Reading an acidic, helical epitope on a CARD domain through antibody swaps

The target is the CARD domain-containing protein from Patella caerulea, or possibly one domain of it, and the binder is an antibody Fv with a heavy and a light variable domain. The chemical problem is a mixed surface. The site is built from helices, and it puts several acidic side chains beside a few basic ones, with a modest greasy patch between them. A binder has to pair charges without setting like against like, and still find something to bury. Everything said below about structure or binding comes out of a computation; none of it has been measured at the bench.

Target sequence: MQKQSSERIPDEHMAILQPHHDYMLDKIDPEPIVHSMFSKEIFSLDDKEQVLKADNRRNKMVIFLKLLYRSGSNAYPVFYEALENSGYVEMIKLFDDQDKQNRTSEPTFDLK

Starting design, heavy chain then light chain: VH: QVQLQESGPGLVAPSQSLSITCTVSGFSLTRFKVNWVRQPPGKGLEWLGMIRFLGTTSYNSALKSRLSISKDNSKSQVFLKMNSLHTDDTARYYCARQRAFRIDYWGQGTTLTVSS VL: DIVLTQSPASLSASVGETVTITCRASGNINNLLAWYQQKQGKSPQLLVYSASTLADGVPSRFSGSGSGTQYSLKINSLQPEDFGSYYCQHQNSLSGTFGGGTKLEIK

Backbone model:
């Protein structure tokens, strides 16, 4: 099913991404990742071309994140998998730690 | 409370197919990956495969031709299918929740016996 | 495909001893290594992940170390509840792989 690319990313996903916005700008090369965002229909062809035409890696990432935050509910999962596939292990660790911190704790009880 | 519970046929004849259901609770299949792992009697753990947030799968390369993993997010169920069973497929089969690059919760497992 | 070679395959030790179990990877796994404990008749439980991070609730007598292709699990001052089997695991976006296991028995 096609999703509208103009839906905003869910608040739950933004709460994972936003604390790490500057880290992503500094560390991620968006070129291999934007191809996944296009092939999985999160970004349009025009979106991909906007990212790729920027002058340098950081400016590409500025445009990439702007588009990511305007994308719908599948944007974060597709981005997460693209980061995994590109070997961004530290980024994945940061996201999962943030998600754990943000959630109501999954309780651990002594079992009867 | 995070729980995973496997349900399978118990006993199956060689050459037939296995179908095991993992029912999960306390978490969403749209937010966590699920792995399948088996353990033959008296032997070690063998990874079978996983299913990711959006339903993409990866499999143990030695078993890939016989395996299929799928899920139904609305029913909180993950499914393992394995074709062309051999007696060597006798094992305890686990489903397990993955967080990042580790498994943090395991089901109890269900035993499959393949016997002629 | 990454292969994990775990040693020793079995180990006998007494309560109070310190033991070390090793896991060698066939290629660099960038600290993507976890350790699991499995007691007889039970499901595995996570002990250590990312090579050296203790999982919640795991006693501090357990520690993981290593980098590149060489990793270790150390258990200081063994307790009766520590006897069982131990497995290392490497997981990436394409696969998961377990070591062959180490059975830790009471001497």
């Amino acid at each position: 099913m096609q999703k509208q690319s103009s839906e905003r990313i869910p608040d739950e996903h933004m709460a994972i991404l936003q604390p790490h916005h500057d880290y992503m700008l500094d560390k991620i090369d968006p070129e291999p990742i934007v191809h996944s965002m296009f092939s999985k229909e999160i970004f349009s062809l025009d979106d991909k071309e906007q990212v790729l035409k920027a002058d340098n890696r950081r400016n590409k990432m500025v445009i990439f994140l702007k588009l990511l935050y305007r994308s719908g509910s599948n944007a974060y999962p597709v981005f997460y998998e693209a980061l995994e596939n590109s070997g961004y292990v530290e980024m994945i660790k940061l996201f999962d730690d943030q998600d754990k911190q943000n959630r109501t704790s999954e309780p651990t009880f002594d079992l009867k | 409370q995070v729980q995973l519970q496997e349900s399978g046929p118990g006993l199956v004849a060689p050459s037939q197919s296995l179908s095991i259901t993992c029912t999960v609770s306390g978490f969403s299949l749209t937010r966590f990956k699920v792995n399948w792992v088996r353990q033959p009697p008296g032997k070690g753990l063998e990874w079978l495969g996983m299913i990711r947030f959006l339903g993409t799968t990866s499999y143990n390369s030695a078993l890939k031709s016989r395996l299929s993993i799928s899920k139904d997010n609305s029913k909180s169920q993950v499914f393992l299918k394995m074709n062309s069973l051999h007696t060597d497929d006798t094992a305890r089969y686990y489903c397990a929740r993955q967080r990042a690059f580790r498994i943090d919760y395991w089901g109890q497992g269900t035993t499959l016996t393949v016997s002629s | 495909d990454i292969v994990l070679t775990q040693s020793p395959a079995s180990l006998s030790a007494s309560v109070g001893e310190t033991v070390t179990i090793t896991c060698r990877a066939s290629g660099n796994i960038n600290n993507l290594l976890a350790w699991y404990q499995q007691k007889q008749g039970k499901s595995p439980q996570l002990l250590v992940y990312s090579a050296s991070t203790l999982a919640d609730g795991v006693p501090s007598r357990f520690s993981g170390s290593g980098s590149g292709t060489q990793y270790s699990l150390k258990i200081n001052s063994l307790q009766p509840e520590d006897f069982g089997s131990y497995y290392c695991q490497h997981q990436n976006s394409l696969s998961g792989t377990f070591g062959g296991g180490t059975k830790l028995e009471i001497k």

Residues are numbered sequentially along each chain, not by an antibody scheme. On the target, the acids are mainly Glu12, Glu81, Glu84, Asp96 and Asp99, the bases Lys93, Lys100 and Arg103, and the greasy patch Pro77, Val78, Val89 and Ile92.

The first variant is heavy-chain R52V, in CDR-H2. Arg52 lies against target Glu81 in the starting design. Valine is shorter and uncharged. The predicted effect is strongly negative, so the starting design stays the best design so far. The prediction no longer settles on a dependable placement for the variant, so there are no new contacts to read. A likely reason is that valine offers an acidic neighbor neither reach nor charge.

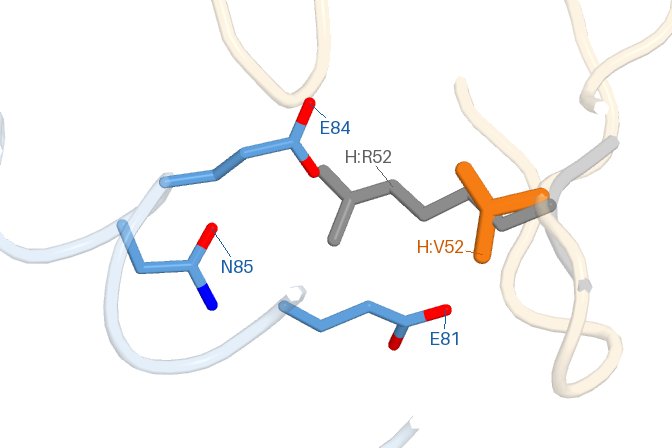
Heavy-chain R52V laid onto the earlier design's pose, with the old side chain in gray, the new one in orange and target Glu81, Glu84 and Asn85 in blue. Here and below, any dashes link polar atoms that lie close in one sampled model; a bond that most other predictions lack is treated as absent in the text.

Next comes light-chain S95Q, in CDR-L3. Ser95 has no steady contact with the target. The variant is superior by the score, and S95Q is carried forward. Gln95 touches nothing on the target either. The gains appear elsewhere: heavy-chain Arg52 now forms a salt bridge with Glu84 and a hydrogen bond to Asn85, and the backbone of heavy-chain Leu54 hydrogen-bonds to Glu81. The contacts don't show how a swap at position 95 would bring this about.

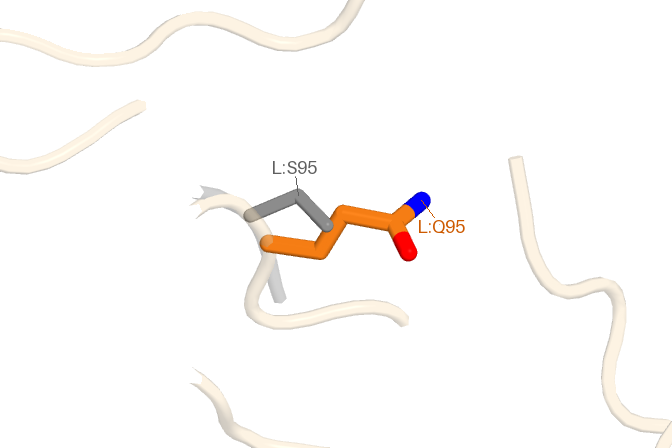
Light-chain S95Q, with no target residue close enough to be drawn.

Light-chain Y49Q changes a framework residue beside CDR-L2. Tyr49 makes only a slight contact with target Lys100. By the score this variant is inferior, and the best design so far keeps its tyrosine. Gln49 has no steady contact at all. Glutamine is polar too, so the loss of the aromatic ring may matter more than any loss of polarity.

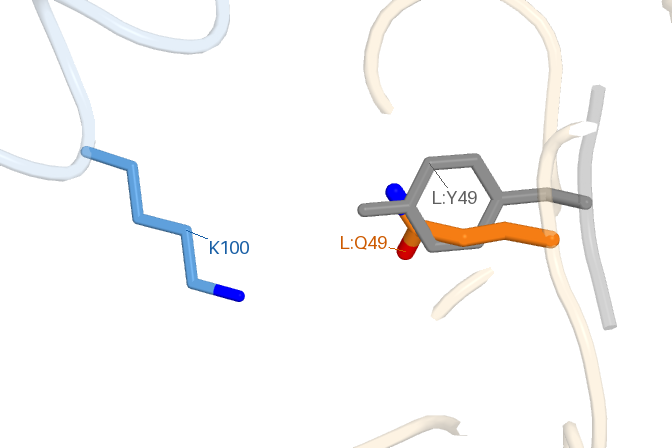
Light-chain Y49Q, with target Lys100.

The following variant joins three heavy-chain swaps, R31S + R99F + A100E. Arg31, in CDR-H1, forms salt bridges with Glu12 and Asp99, though it sits near the like-charged Arg103. Arg99, in CDR-H3, pairs with Asp96, Asp99 and Glu106, also near Arg103. Its neighbor Ala100 rests against Asp96. The predicted effect is strongly negative, and none of the three is kept. No reliable binding arrangement comes out of the prediction. Together the swaps remove two positive charges and add a negative one facing an acidic surface, which probably hurts, but the shares can't be divided.

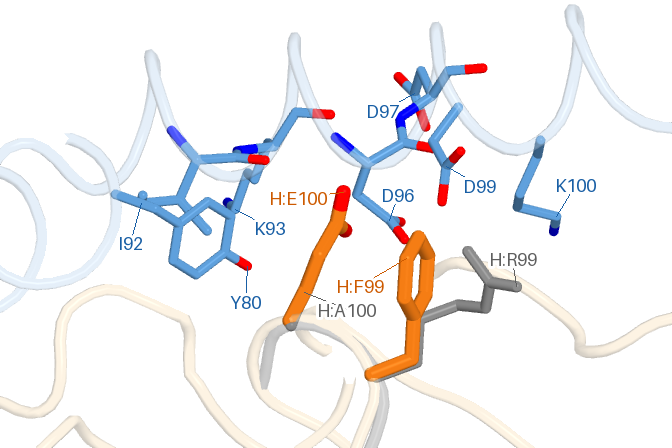
Heavy-chain R99F and A100E laid onto the earlier design's pose, with target Tyr80, Ile92, Lys93, Asp96, Asp97, Asp99 and Lys100.

Another heavy-chain triple is R31H + L54F + F101L. Arg31 has the acidic partners just described. Leu54, in CDR-H2, covers Pro77, Val78 and Glu81, and its backbone hydrogen-bonds to Glu81. Phe101, in CDR-H3, sits on Val89 and Ile92. This variant is far inferior by the score, and the best design so far is unchanged. Again the predicted placement can't be trusted. The triple weakens a charged position and reshapes two greasy ones, so any of the swaps could be responsible.

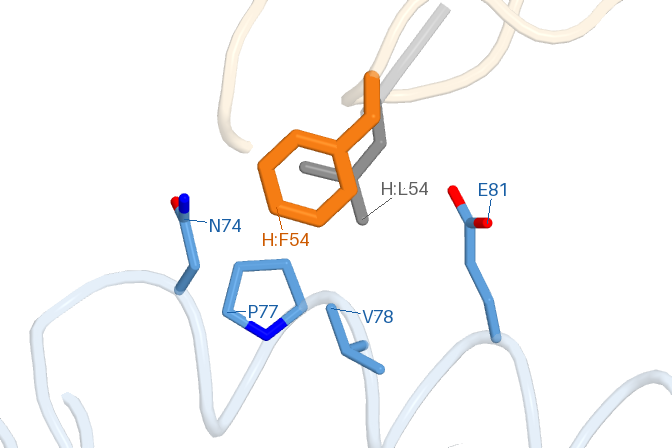
Heavy-chain L54F laid onto the earlier design's pose, with target Asn74, Pro77, Val78 and Glu81.

Heavy-chain Y105N is a single swap near the end of CDR-H3. The side chain of Tyr105 hydrogen-bonds to the backbone of target Pro107. The predicted effect is negative, so Tyr105 stays. Asn105 finds no steady partner, and the whole pose shifts, with heavy-chain Phe101 now also resting on Glu84. Asparagine is polar but much smaller, so it may simply fall short of the target backbone.

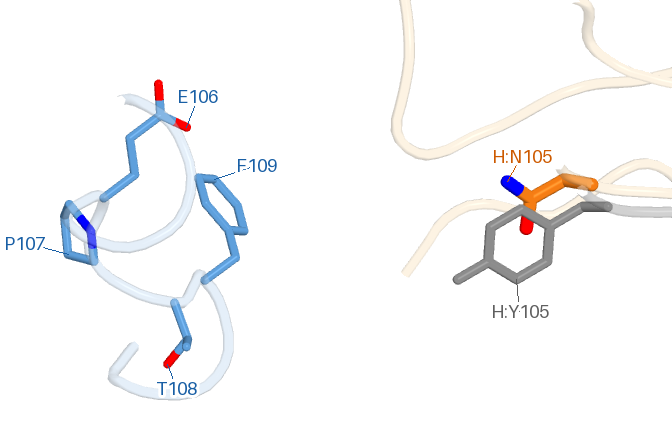
Heavy-chain Y105N, with target Glu106, Pro107, Thr108 and Phe109.

Heavy-chain R99G tests Arg99 by itself. In the best design so far this arginine lies on Asp96 and forms salt bridges with Asp96, Asp99 and Glu106, at the price of having Arg103 close by. The predicted effect is strongly negative, and the arginine is retained. The variant has no dependable pose. Glycine has no side chain with which to replace the charge pairing, which is the plainest explanation, although added loop flexibility could also contribute.

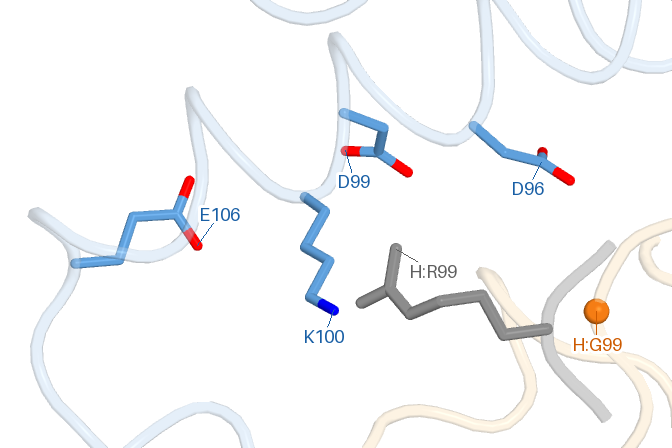
Heavy-chain R99G, with target Asp96, Asp99, Lys100 and Glu106.

Heavy-chain R102Y also falls in CDR-H3. Arg102 forms a salt bridge with Asp96 but sits near Lys100, a like charge. The variant is superior by the score, and R102Y joins S95Q in the best design so far. Tyr102 hydrogen-bonds to Asp96. Elsewhere, heavy-chain Arg31 now rests on Glu12, Phe32 on Arg103, and Thr56 hydrogen-bonds to Glu81, while light-chain Asp56 loses its salt bridge with Lys100 and the backbones of heavy-chain Phe53 and Leu54 lose their hydrogen bonds to Glu81. Tyrosine probably helps by keeping a polar link to the acid without setting a positive charge beside Lys100.

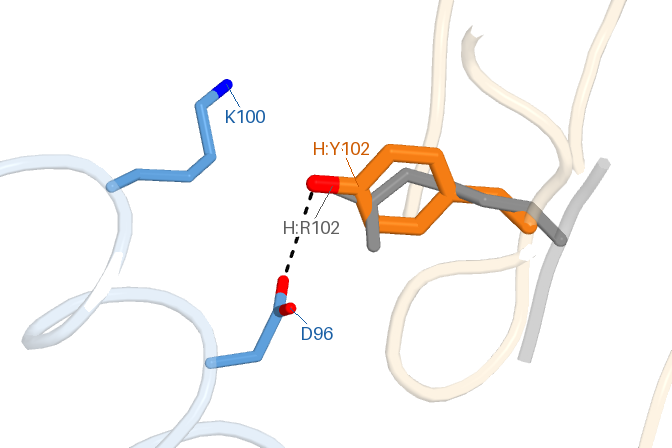
Heavy-chain R102Y, with target Asp96 and Lys100.

The next variant combines heavy-chain L54F + D104K with light-chain Y49F. Leu54 covers Pro77, Val78 and Glu81; Asp104, in CDR-H3, only grazes Phe109; Tyr49 now hydrogen-bonds to Lys100. The predicted effect is neutral, and none of the swaps is adopted. The pose is a different one: Phe54 lies on Val89, Glu90 and Lys93, Lys104 has no steady contact, and Phe49 makes slight contact with Lys40 and Glu81. Since the binder sits differently, the result says little about any one swap in the original arrangement.

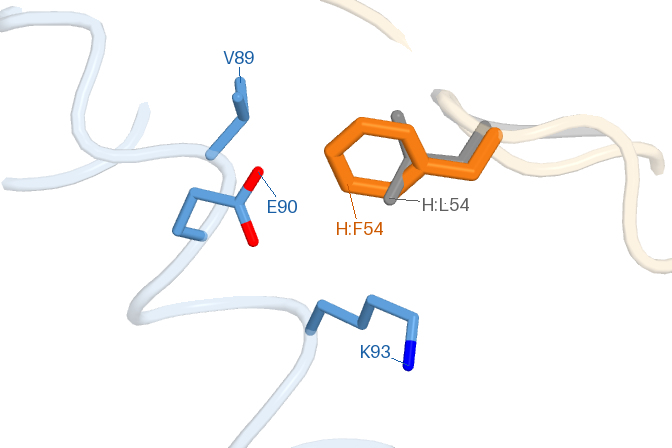
Heavy-chain L54F, with the old binder laid onto the new pose and target Val89, Glu90 and Lys93.

Heavy-chain L54Y + R99N comes together with light-chain L32W. Leu54 and Arg99 have the greasy and acidic partners already described, with Arg99 now lying on Lys100 as well. Light-chain Leu32, in CDR-L1, rests on Val89. By the score the variant is far inferior, and the best design so far stands. No trustworthy pose emerges. Losing the charge at position 99 is a plausible contributor, but two bulkier aromatic side chains arrive at the same time, so the cause stays open.

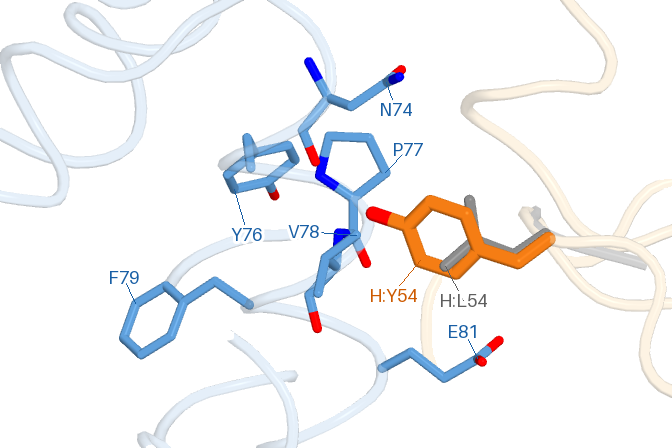
Heavy-chain L54Y laid onto the earlier design's pose, with target Asn74, Tyr76, Pro77, Val78, Phe79 and Glu81.

Three heavy-chain swaps follow, R52L + L54F + Y105Q. Arg52 forms salt bridges with Glu81 and Glu84 and a hydrogen bond to Asn85. Leu54 covers Pro77, Val78 and Glu81. Tyr105 hydrogen-bonds to the backbone of Pro107 and Thr108 and lies on Phe109. The predicted effect is strongly negative, and all three original residues remain. Here the contacts can be read: Leu52 still touches Glu81 but has no charge to pair, Phe54 covers Asn74, Pro77 and Val78, and Gln105 holds nothing steadily. The lost charge pairing and the lost tyrosine contacts are both likely costs, though the variant can't rank them.

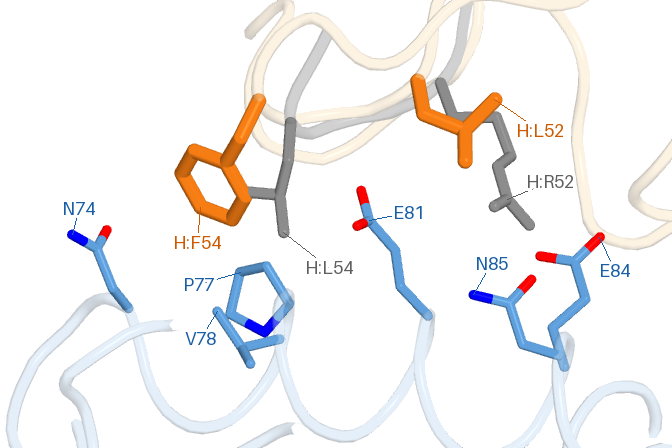
Heavy-chain L54F and R52L, with target Asn74, Pro77, Val78, Glu81, Glu84 and Asn85.

Heavy-chain R31K is tried with light-chain N92Y + S93G. Arg31 pairs with Glu12 and Asp99 near Arg103. In CDR-L3, Asn92 has no steady contact and Ser93 rests on Glu84. The variant is superior by the score, and all three swaps are carried forward. Lys31 keeps the salt bridge with Glu12 alone, while Tyr92 and Gly93 have no steady contact. The pose shifts, the backbones of heavy-chain Phe53 and Leu54 hydrogen-bond to Glu81, and Tyr102 now also lies on Asp96. The contacts don't reveal which swap deserves the credit.

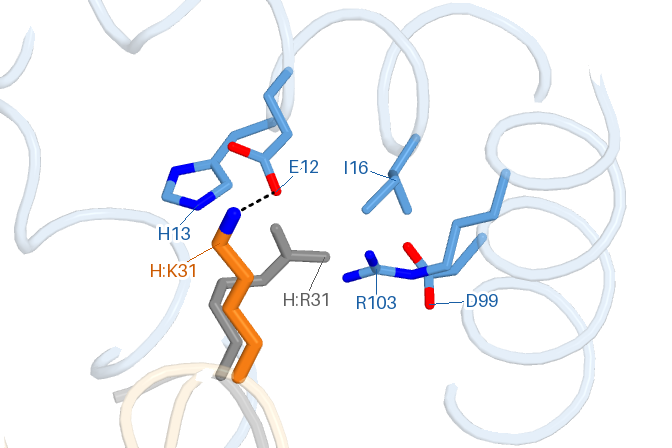
Heavy-chain R31K, with target Glu12, His13, Ile16, Asp99 and Arg103.

Heavy-chain T56K, in CDR-H2, replaces a residue that hydrogen-bonds to Glu81. On charge alone, lysine looks plausible beside an acid. The predicted effect is negative, and Thr56 stays. Lys56 forms no steady contact, and Tyr102 loses its hydrogen bond to Lys100. Perhaps the longer, more flexible side chain fails to settle where the compact threonine did.

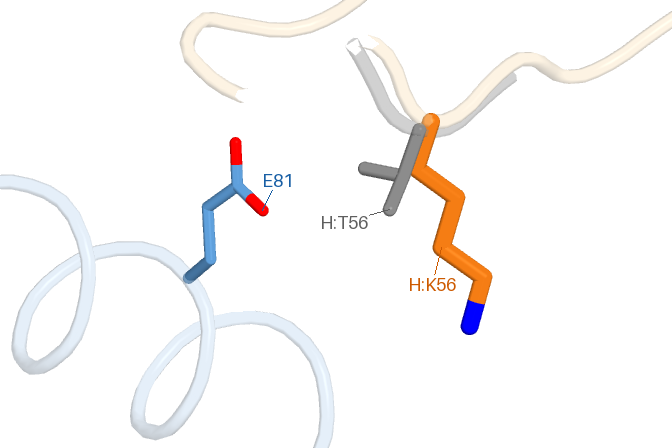
Heavy-chain T56K, with target Glu81.

Light-chain A55G, in CDR-L2, trims a residue that has no steady contact with the target. The predicted effect is neutral, so the swap is not taken up. Gly55 has no contact either. Heavy-chain Tyr102 loses its contact with Asp96 and its hydrogen bond to Lys100, yet the ranking hardly moves, and the contacts don't explain why.

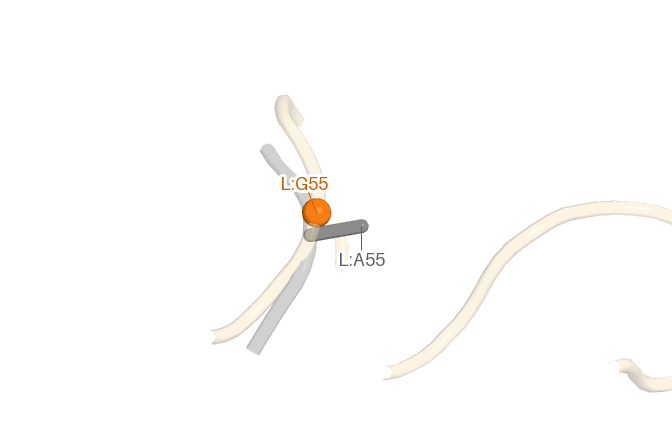
Light-chain A55G, with no target residue close enough to be drawn.

Heavy-chain K31R + K33M + S58N revisits CDR-H1 and adds a CDR-H2 swap. Lys31 forms a salt bridge with Glu12, Lys33 forms one with Glu84, and Ser58 has no steady contact. This variant is inferior by the score, and the best design so far is kept. Arg31 holds Glu12 but again sits near Arg103, Met33 makes only light contact with Tyr80 and Glu84, and Asn58 touches nothing steadily. Light-chain Leu32 gains a contact with Lys93. Losing the positive charge opposite Glu84 is a reasonable suspect, but not an isolated one.

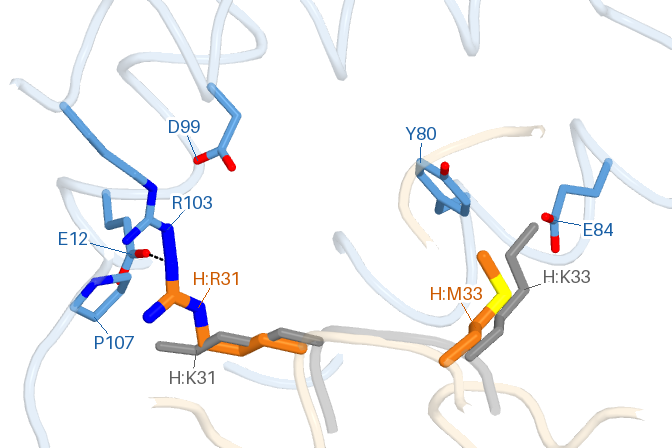
Heavy-chain K31R and K33M, with target Glu12, Tyr80, Glu84, Asp99, Arg103 and Pro107.

Heavy-chain F101I tests the greasy tip of CDR-H3, where Phe101 covers Val89, Ile92 and Lys93. The predicted effect is strongly negative, and Phe101 stays. Ile101 only brushes Val89, and Tyr102 loses its contacts with Asp96 and Lys100. Isoleucine is greasy too, so the likely shortfall is size and the flat aromatic ring, not polarity.

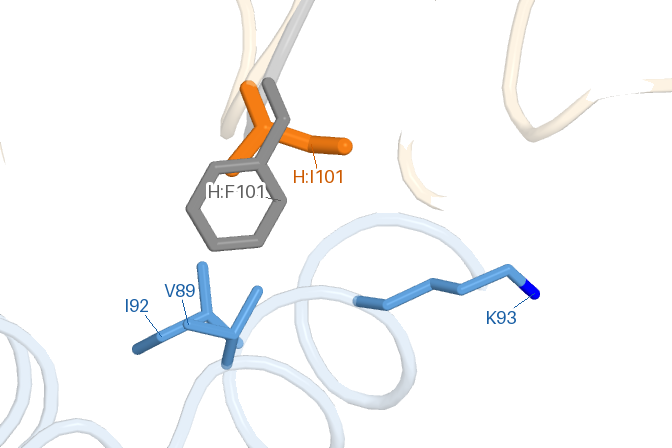
Heavy-chain F101I, with target Val89, Ile92 and Lys93.

Heavy-chain K33M now stands alone. Lys33 forms its salt bridge with Glu84. The variant is inferior by the score, and the lysine stays. Met33 makes slight contact with Tyr80, and the pose shifts: Phe101 gains a contact with Glu84, while heavy-chain Thr56 loses its hydrogen bond to Glu81 and light-chain Leu94 its contact with Glu84. Methionine has comparable length but no charge, so the missing salt bridge is the likely reason.

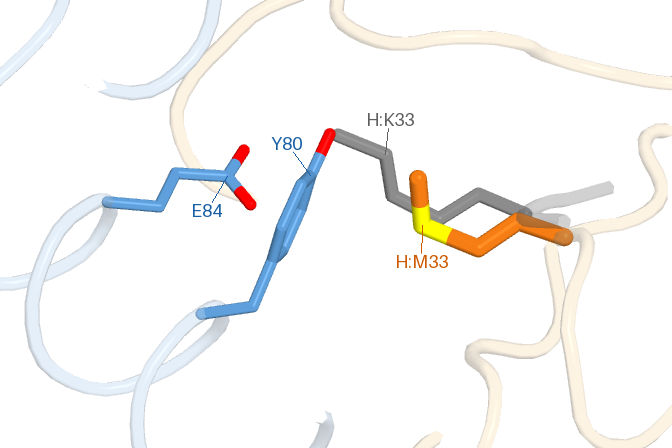
Heavy-chain K33M, with target Tyr80 and Glu84.

Heavy-chain K31R is paired with light-chain N30Q + N31G, both in CDR-L1. Lys31 holds Glu12, Asn30 makes a slight contact with Lys93, and Asn31 has none that is steady. The predicted effect is neutral, and the swaps are left out. Arg31 rests on Glu12 and pairs with both Glu12 and Asp99, but lies near Arg103. Gln30 just reaches Val89, Gly31 touches nothing steadily, and light-chain Leu32 gains Lys93. The extra salt bridge and the nearby like charge may roughly cancel.

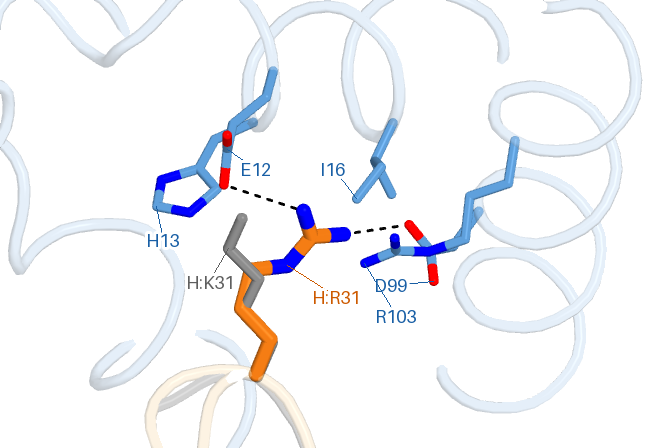
Heavy-chain K31R, with target Glu12, His13, Ile16, Asp99 and Arg103.

The overall best is therefore the design carrying heavy-chain R31K + R102Y and light-chain N92Y + S93G + S95Q. It is predicted to be far superior to the starting design.

Final design, heavy chain then light chain: VH: QVQLQESGPGLVAPSQSLSITCTVSGFSLTKFKVNWVRQPPGKGLEWLGMIRFLGTTSYNSALKSRLSISKDNSKSQVFLKMNSLHTDDTARYYCARQRAFYIDYWGQGTTLTVSS VL: DIVLTQSPASLSASVGETVTITCRASGNINNLLAWYQQKQGKSPQLLVYSASTLADGVPSRFSGSGSGTQYSLKINSLQPEDFGSYYCQHQYGLQGTFGGGTKLEIK

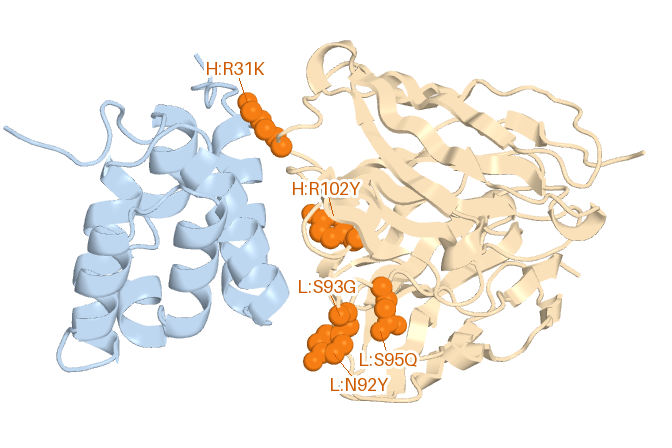
The whole final complex, target in pale blue and binder in pale orange, with the side chains that differ from the start as orange spheres.

What the predictions favor at this site is a heavy chain that brings positive charge to the acids and one good aromatic to the greasy patch. Positions 52 and 99 want arginine, facing Glu81 and Glu84 in one case and Asp96 and Asp99 in the other; each single swap to a small uncharged residue is strongly negative. Position 33 wants lysine for Glu84. Position 31 appears to accept lysine or arginine opposite Glu12, though it is never tested alone. Position 101 wants phenylalanine over Val89 and Ile92, and position 105 wants tyrosine. Position 102 favors tyrosine over arginine, a reminder that more positive charge is not always better beside Lys100. Position 56 favors threonine over lysine for a similar reason: an acid nearby doesn't guarantee a salt bridge. Leucine at position 54 is the safer choice, but its replacements always come with other swaps, so that lesson is tentative. On the light chain, Tyr49 is favored over glutamine, and S95Q helps without touching the target. The things to avoid are stripping charge from the arginines and lysine that face acids, shrinking Phe101, and crediting one swap for what a group does together.